Target: highly reducing polyketide synthase fogA from *Aspergillus ruber*, carrier domain: SLNAAILRLIKKRFSNLILMPLEQIDERKALPQFGVDSMIASEFRTWFYTVFKVDIPFLDLMSAQKSLEGLAVVVEGKL

Starting nanobody, numbered sequentially rather than by an antibody scheme: QVQLQESGGGLVQAGGSLRLSCAASGNSYLLRSMGWYRQAPGKEREFVAAINRNGFANYADSVKGRFTISRDNAKNTVYLQMNSLKPEDTAVYYCASYGGLYWGQGTQVTVSS

Here is the predicted structure of the unmutated complex.
């Protein structure tokens, strides 16, 4: 599905940013549980815009309420 | 570019400890996430631990509670303290950075029973 494809791309990018393999990244966990910092969040935001033309607010990427799964839904909804 | 050099491997008896070091040089942005992978003979490389610049660490389940990753940002050096070693920890340990794009040459860890 489109959502699954978007999630796969998001997980692969996140895997590179935090140096964890895809299979060990639980997409349901909030981003702070992986130790996302402002440098990682900033690069992730730029990547979302470059790849999807979707601007994810910086504070959302630092939020205890956002997961990779949630971000895939947001991206799909804005395409 | 990034250069990574591991050290600290060796032969140790089961239950023992070793501390690995990874000296890194290059673009600090590319060193923001660093970590350790390992590869036993005939197996794929597997994730061991990773640490971000703020000291937040992620571990493989198989090493939680036994291994501790740390870093010294001033020295661009990452450490892996390995306690309670088991024969199944025997592998070549590789330092890695930035999505696994940069790898060291590896350091051998051999745990005898």
């Amino acid at each position: 599905s489109l959502n699954a494809a978007i999630l796969r791309l998001i997980k692969k990018r996140f895997s590179n940013l935090i140096l964890m393999p895809l299979e060990q990244i639980d997409e349901r966990k909030a981003l702070p549980q992986f130790g996302v910092d402002s440098m990682i969040a900033s690069e992730f935001r730029t990547w979302f815009y470059t790849v999807f033309k979707v601007d994810i607010p910086f504070l959302d990427l630092m939020s205890a309420q956002k997961s990779l799964e949630g971000l895939a839904v947001v991206v799909e909804g804005k395409l | 570019q990034v250069q990574l050099q591991e050290s600290g491997g060796g032969l140790v008896q089961a239950g023992g400890s070793l501390r690995l070091s990874c000296a890194a040089s290059g673009n600090s942005y590319l060193l923001r996430s660093m970590g350790w992978y390992r590869q036993a003979p005939g197996k794929e490389r597997e994730f061991v631990a990773a640490i971000n610049r703020n000291g937040f660490a992620n571990y493989a389940d198989s090493v939680k509670g036994r291994f501790t990753i740390s870093r010294d940002n001033a020295k661009n050096t990452v450490y892996l303290q390995m306690n309670s070693l088991k024969p199944e920890d025997t592998a070549v340990y590789y330092c890695a950075s930035y999505g696994g794009l940069y790898w060291g040459q590896g350091t051998q860890v051999t745990v005898s029973s």

The structures and the shifts in binding described here were all computed, by a model that judges predicted interfaces, and none were measured.

## Step 1: p.Tyr98Glu

The first mutation replaced a tyrosine in CDR3, the third binding loop, with glutamate. It was favored by the calculation, and Glu98 entered the working design. The starting nanobody had no reliable predicted pose, so the role of Tyr98 there is unknown. In the new model, Glu98 only grazed the target's Asn16, Leu17 and Leu19. Contacts that slight do not explain the gain.

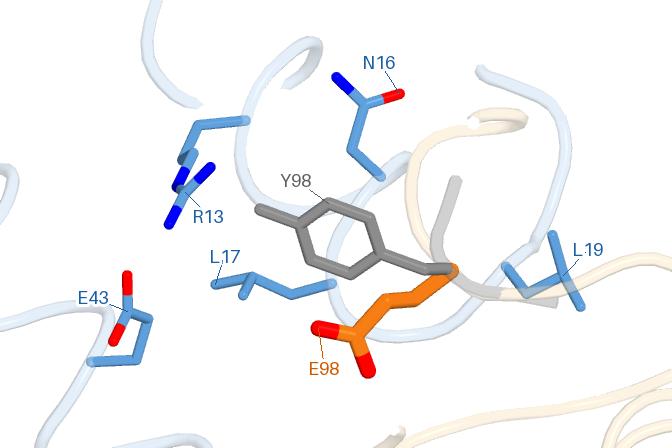
Close-up of p.Tyr98Glu, with the old side chain in gray, the new one in orange and target residues, including Asn16, Leu17 and Leu19, in blue. Only one of the repeated predictions is pictured each time, with dashes for its possible hydrogen bonds; the discussion ignores those that don't recur across predictions.

## Step 2: p.Gly35Phe with p.Asn52Leu

One mutation put a phenylalanine at the end of CDR1, and the other exchanged a CDR2 asparagine for leucine. The pair was strongly disfavored by the calculation, and the working design stayed as it was. There, the binder's Gly35 lightly touched target Leu19, while the side chain of Asn52 hydrogen-bonded to the backbone of the target's own Gly35. Leucine cannot make that side-chain hydrogen bond, which may have contributed. The double mutant had no dependable pose, and the two changes cannot be separated.

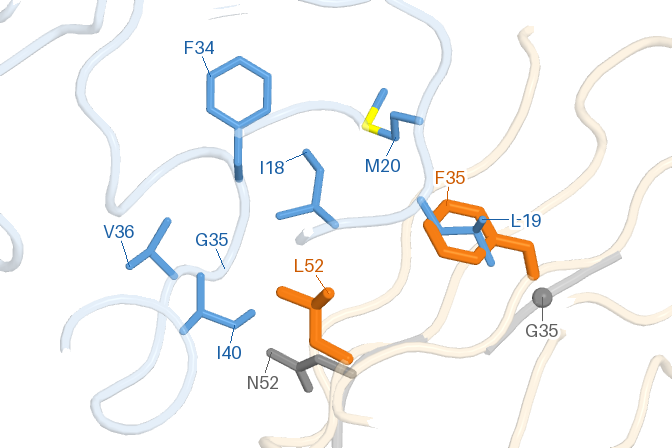
p.Gly35Phe and p.Asn52Leu laid onto the earlier design's pose, near target residues Leu19, Phe34 and Gly35.

## Step 3: p.Gly99Tyr

This mutation gave CDR3 a large aromatic side chain where it had none. It was favored by the calculation, so Tyr99 joined the working design. Gly99 had offered only a backbone-to-backbone hydrogen bond with target Asn16. Tyr99 kept that bond, hydrogen-bonded to Arg13, and packed against Arg13, Asn16 and Leu17. A side chain both aromatic and polar probably suits this mixed surface. The binder's Arg32 also no longer sat close to the like-charged Arg13.

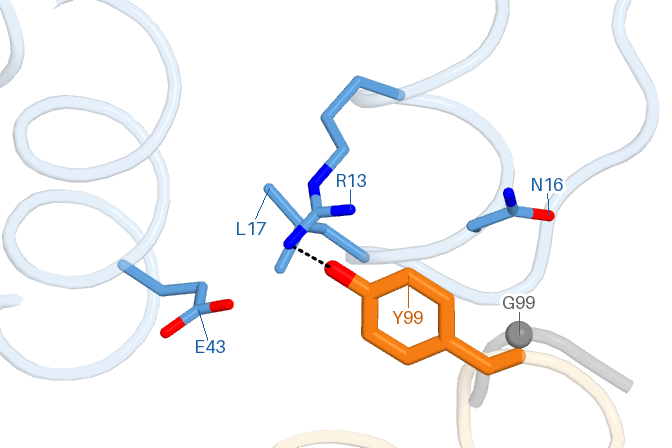
p.Gly99Tyr beside target residues Arg13, Asn16 and Leu17.

## Step 4: p.Gly35Tyr with p.Phe56Tyr

Two tyrosines were introduced together, one at the end of CDR1 and one in CDR2. The combination was disfavored by the calculation and was not carried forward. In the working design, Gly35 made a light contact with target Leu19, and Phe56 packed against Gln33, Phe34 and Gly35 of the target. The variant's pose was too uncertain to show what became of either contact. A bulky residue in place of glycine may have been hard to accommodate, but the added hydroxyl at position 56 could equally have mattered.

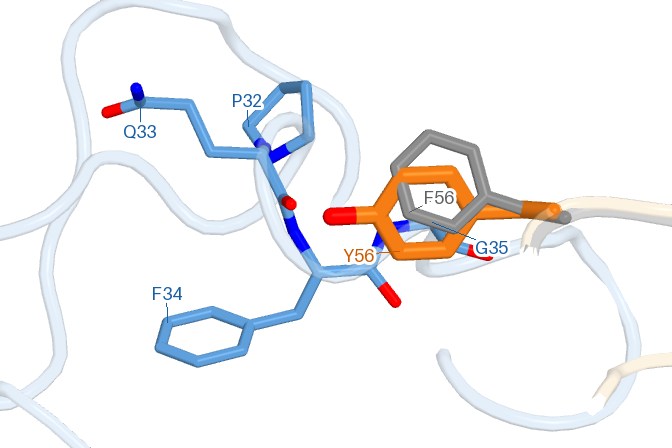
p.Phe56Tyr laid onto the earlier design's pose, near target residues Gln33, Phe34 and Gly35.

## Step 5: p.Ser97Met

Here a small, polar CDR3 serine became a long, greasy methionine. The mutation was strongly disfavored by the calculation, leaving the working design unchanged. Ser97 had done little more than brush target Leu19, so the loss of a strong contact cannot be the explanation. The larger side chain may simply have lacked room, although without a trustworthy pose for the variant this remains a guess.

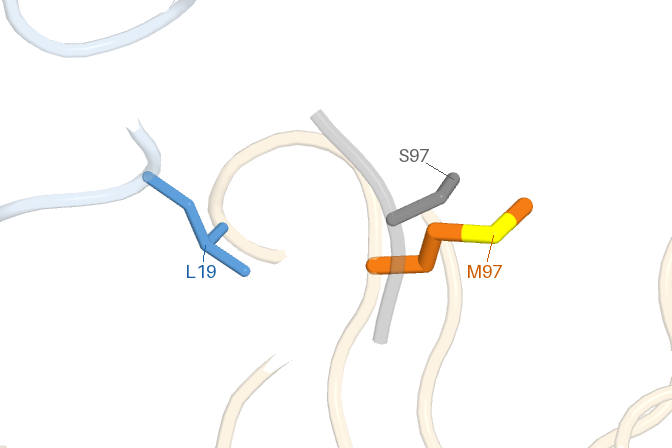
p.Ser97Met next to target residue Leu19.

## Step 6: p.Ala50Ser

This was a small change at the start of CDR2, adding a hydroxyl to an alanine. It was disfavored by the calculation, and Ala50 was retained. The alanine had packed against target Leu19, a purely hydrophobic neighbor. Serine is nearly the same size but polar, so the likely cost was placing a polar group against a greasy one. The variant's own interface could not be modelled with confidence.

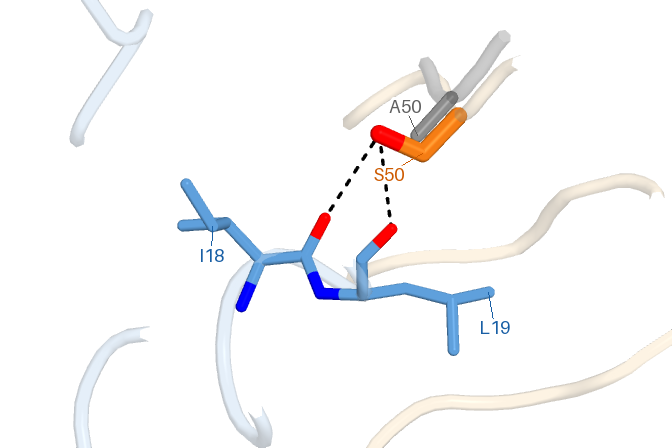
p.Ala50Ser near target residues Ile18 and Leu19.

## Step 7: p.Ser33Asp with p.Tyr99Ser

The first mutation placed a negative charge in CDR1, and the second cut the CDR3 tyrosine down to serine. Together they were strongly disfavored by the calculation, so neither was kept. Ser33 had hydrogen-bonded through its side chain to the backbone of target Leu17 and packed against Ile18. Tyr99 had supplied the contacts with Arg13, Asn16 and Leu17. Serine is too small to replace that aromatic packing, a plausible part of the loss, but the share owed to Asp33 is unknown. No clear pose emerged for the pair.

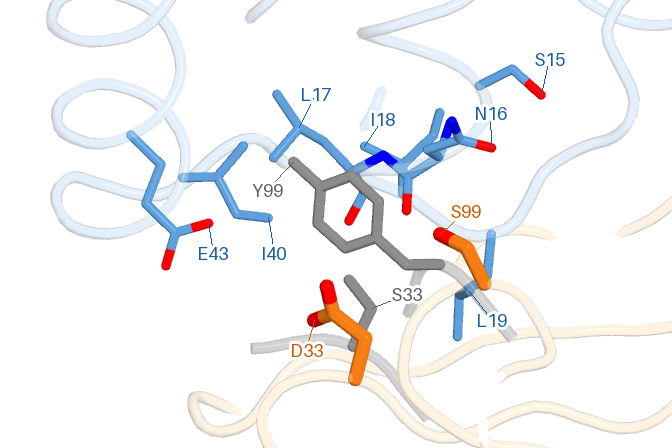
p.Ser33Asp and p.Tyr99Ser around target residues Arg13's neighbors Asn16, Leu17 and Ile18.

## Step 8: p.Tyr99Trp

This mutation exchanged one aromatic residue for a larger one at the same CDR3 position. It was disfavored by the calculation, and Tyr99 remained. The tyrosine had combined packing on Arg13, Asn16 and Leu17 with a hydrogen bond to Arg13. Tryptophan keeps the aromatic character but is bulkier and lacks the phenol hydroxyl, so aromaticity alone was apparently not enough. Its predicted placement was too unsure to say which contacts survived.

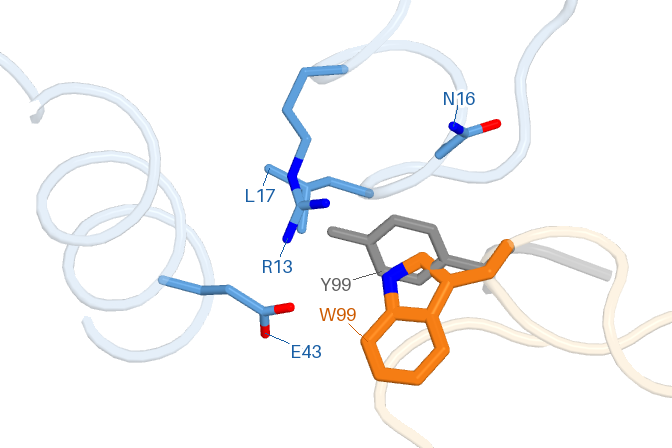
p.Tyr99Trp beside target residues Arg13, Asn16 and Leu17.

## Step 9: p.Arg53His with p.Asn54Tyr

Both mutations fell in CDR2, at neighboring positions. The pair was strongly disfavored by the calculation and set aside. Arg53 had packed on target Met39, and Asn54 on Asp37. Histidine is shorter than arginine and tyrosine much bulkier than asparagine, so the fit at either site may have suffered. The changes were made together and gave no settled pose, so the blame cannot be divided.

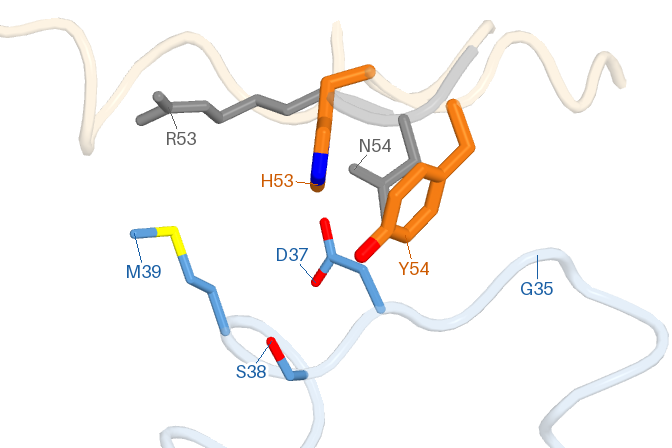
p.Arg53His and p.Asn54Tyr near target residues Asp37 and Met39.

## Step 10: p.Arg32Phe with p.Ala96Val

One mutation replaced a charged CDR1 residue with an aromatic one, and the other slightly enlarged a CDR3 alanine. The pair was favored by the calculation, and both changes entered the working design. Arg32 had packed on Met39, Ile40 and Glu43 of the target and formed a salt bridge with Glu43. Phe32 gave up the salt bridge, kept the packing and added Leu17. Val96 still packed on Leu19, as Ala96 had. Extra hydrophobic surface against a largely greasy patch probably outweighed the lost charge pair, though neither mutation can claim the gain alone.

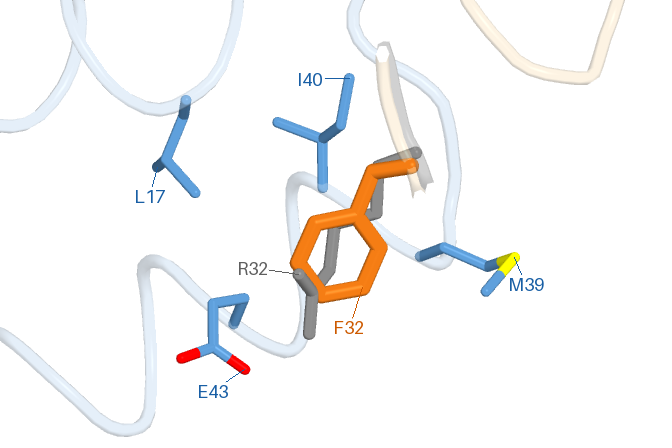
p.Arg32Phe against target residues Leu17, Met39, Ile40 and Glu43.

## Step 11: p.Ser33Ile

A polar CDR1 serine became a branched, hydrophobic isoleucine. On its own, this mutation was disfavored by the calculation, and Ser33 stayed. The serine had hydrogen-bonded to the backbone of target Leu17 and packed on Leu19. Ile33 packed on both Ile18 and Leu19, but the hydrogen bond was gone. Tyr99 also lost its hydrogen bonds to Arg13 and Asn16, and Phe32 its packing on Leu17. The better local packing seems to have been outweighed by losses nearby.

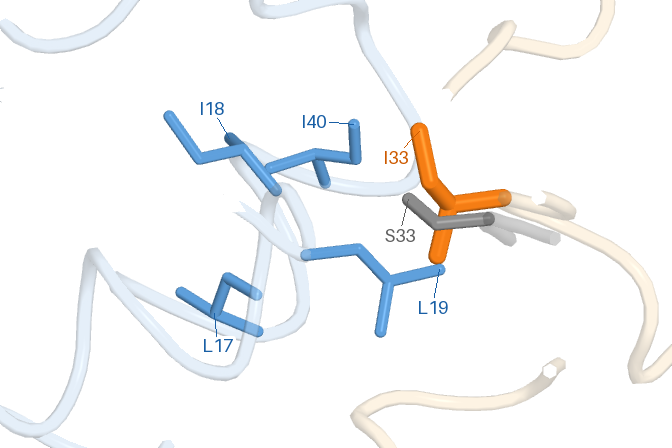
p.Ser33Ile near target residues Leu17, Ile18 and Leu19.

## Step 12: p.Phe56Gln

This mutation exchanged the CDR2 phenylalanine for a polar, non-aromatic side chain. It was strongly disfavored by the calculation, so Phe56 was kept. The phenylalanine had packed against Gln33, Phe34 and Gly35 of the target. Glutamine offers little of that hydrophobic surface, the probable reason for the drop. The variant's pose was not firm enough to trace new contacts.

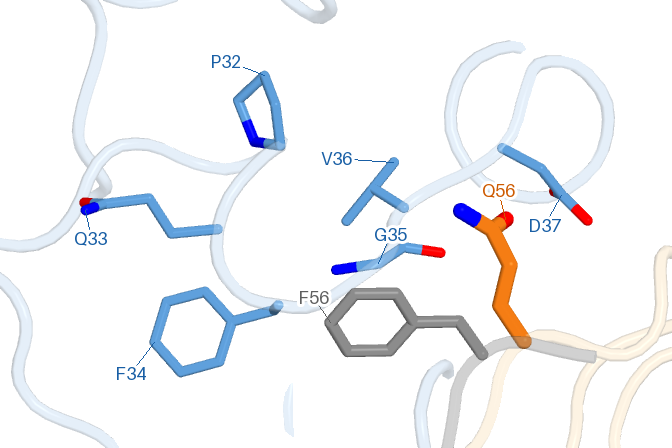
p.Phe56Gln near target residues Gln33, Phe34 and Gly35.

## Step 13: p.Phe56Val

The same position was changed again, this time to a smaller residue that was still hydrophobic. This mutation too was strongly disfavored by the calculation, and the working design did not move. Valine shares the greasy character of Phe56 but not its size or its ring. The packing on Gln33, Phe34 and Gly35 therefore seems to need a broad aromatic face, not just any nonpolar group. Again, no convincing pose was available for the variant.

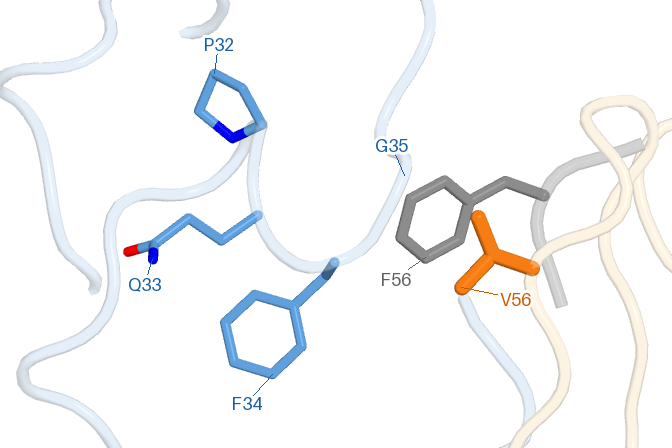
p.Phe56Val near target residues Gln33, Phe34 and Gly35.

## Step 14: p.Ser97Asn with p.Tyr99Met

Two CDR3 mutations came together, a modest enlargement at position 97 and the loss of the aromatic ring at 99. They were strongly disfavored by the calculation and went no further. Asn97 touched target Leu19 as lightly as Ser97 had. Tyr99, by then hydrogen-bonded to both Arg13 and Glu43, gave way to a methionine that packed only on Asn16. Phe32 also lost its packing on Leu17 and Glu43. Methionine cannot hydrogen-bond as tyrosine does, which fits the loss, although Asn97 may have contributed.

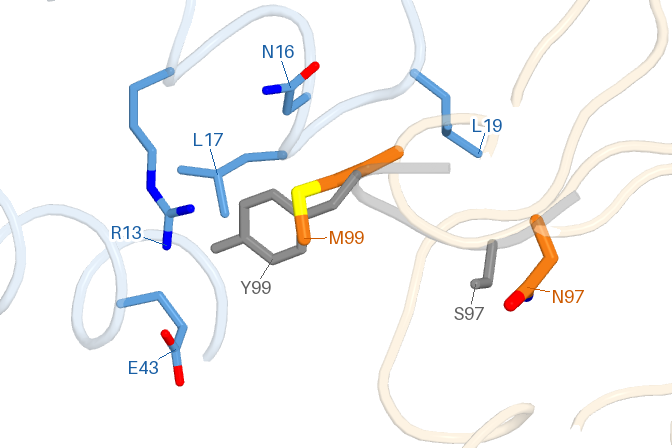
p.Ser97Asn and p.Tyr99Met near target residues Arg13, Asn16 and Glu43.

## Step 15: p.Glu98Tyr

This mutation restored the tyrosine that the starting nanobody had carried in CDR3. It was neither favored nor disfavored by the calculation, and the working design kept Glu98. The glutamate's faint touches on Asn16, Leu17 and Leu19 disappeared, and Tyr98 made no steady contact of its own. Elsewhere, Tyr29 gained packing on Met39 and a hydrogen bond to Glu43, and Asn52 packed on Asp37. Against that, Val96 lost its packing on Leu19, and Tyr99 its backbone hydrogen bond with Asn16. These gains and losses may have roughly cancelled.

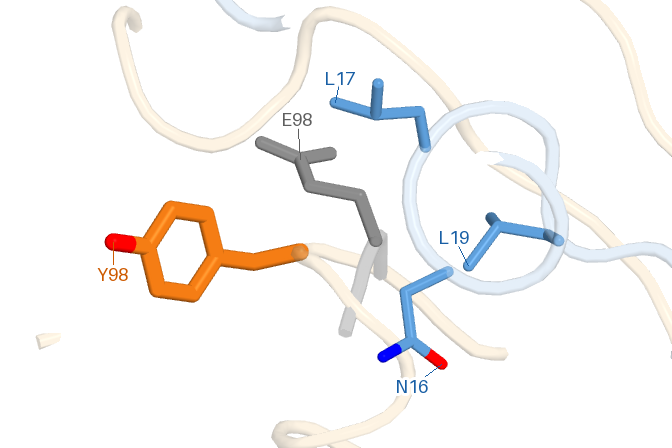
p.Glu98Tyr near target residues Asn16, Leu17 and Leu19.

## Step 16: p.Ser33Ile with p.Glu98Tyr

Two mutations already tried singly were combined, one in CDR1 and one in CDR3. The pair was strongly favored by the calculation and became the working design. Ile33 packed on Ile18 and Leu19 in place of serine's hydrogen bond to the Leu17 backbone, while Tyr98 merely skimmed Glu43. Tyr29 packed on Met39 and hydrogen-bonded to Glu43, and Tyr99 added packing on Glu43 but lost its backbone bond with Asn16. Unlike in step 11, Tyr99 kept its hydrogen bond to Arg13 and Phe32 its packing on Leu17. Ile33 may pay off only when those neighbors hold their places; why Tyr98 helped is not clear from its own contacts.

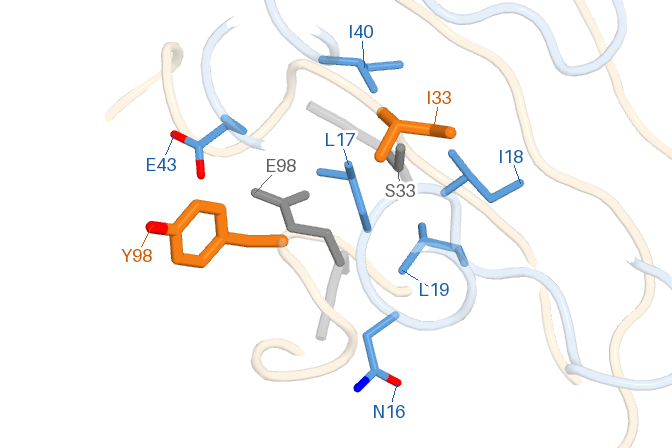
p.Ser33Ile and p.Glu98Tyr near target residues Ile18, Leu19 and Glu43.

## The overall best and what this target wants

The design from step 16 was the overall best, and its predicted interface was confident. It differed from the starting nanobody at four positions: Phe32, Ile33, Val96 and Tyr99.

Final nanobody: QVQLQESGGGLVQAGGSLRLSCAASGNSYLLFIMGWYRQAPGKEREFVAAINRNGFANYADSVKGRFTISRDNAKNTVYLQMNSLKPEDTAVYYCVSYYGLYWGQGTQVTVSS

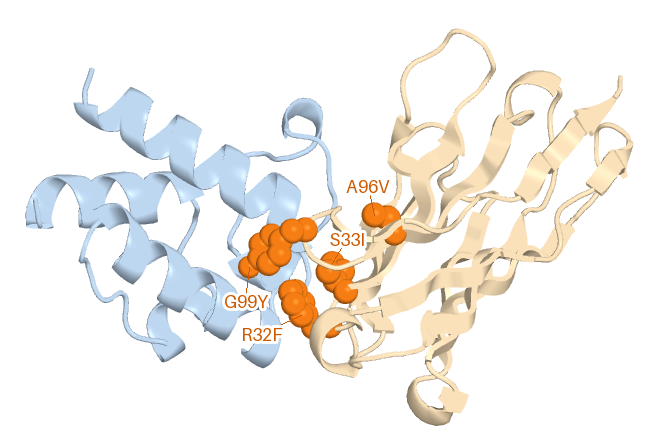
The whole final complex, with the target in pale blue, the binder in pale orange and the side chains that differ from the start as orange spheres.

The predictions favor a binder that covers the target's greasy stretch from Leu17 to Leu19, with Met39 and Ile40 beside it. Phe32, Ile33 and Val96 did this in the final model, as did the framework residue Phe47, which was never varied. The support for Phe32 and Val96 comes from one joint step, and Ile33 helped only alongside Tyr98.

Position 99 favors tyrosine, which packs beside Arg13 and Asn16 and hydrogen-bonds to Arg13 and Glu43. Tryptophan alone did worse, as did serine and methionine in pairs. Position 56 favors phenylalanine against Gln33, Phe34 and Gly35: glutamine and valine each failed badly in the calculation, and tyrosine fared worse in a pair.

Small residues look safest where CDR loops meet Leu19. Ala50 was preferred to serine, and Ser97 to methionine; bulk at the binder's Gly35 is also suspect, though tested only in pairs. Asn52, Arg53 and Asn54 are best left alone for now, since changes there came only in losing pairs. Position 98 depends on its surroundings, so it is worth retesting whenever its neighbors change.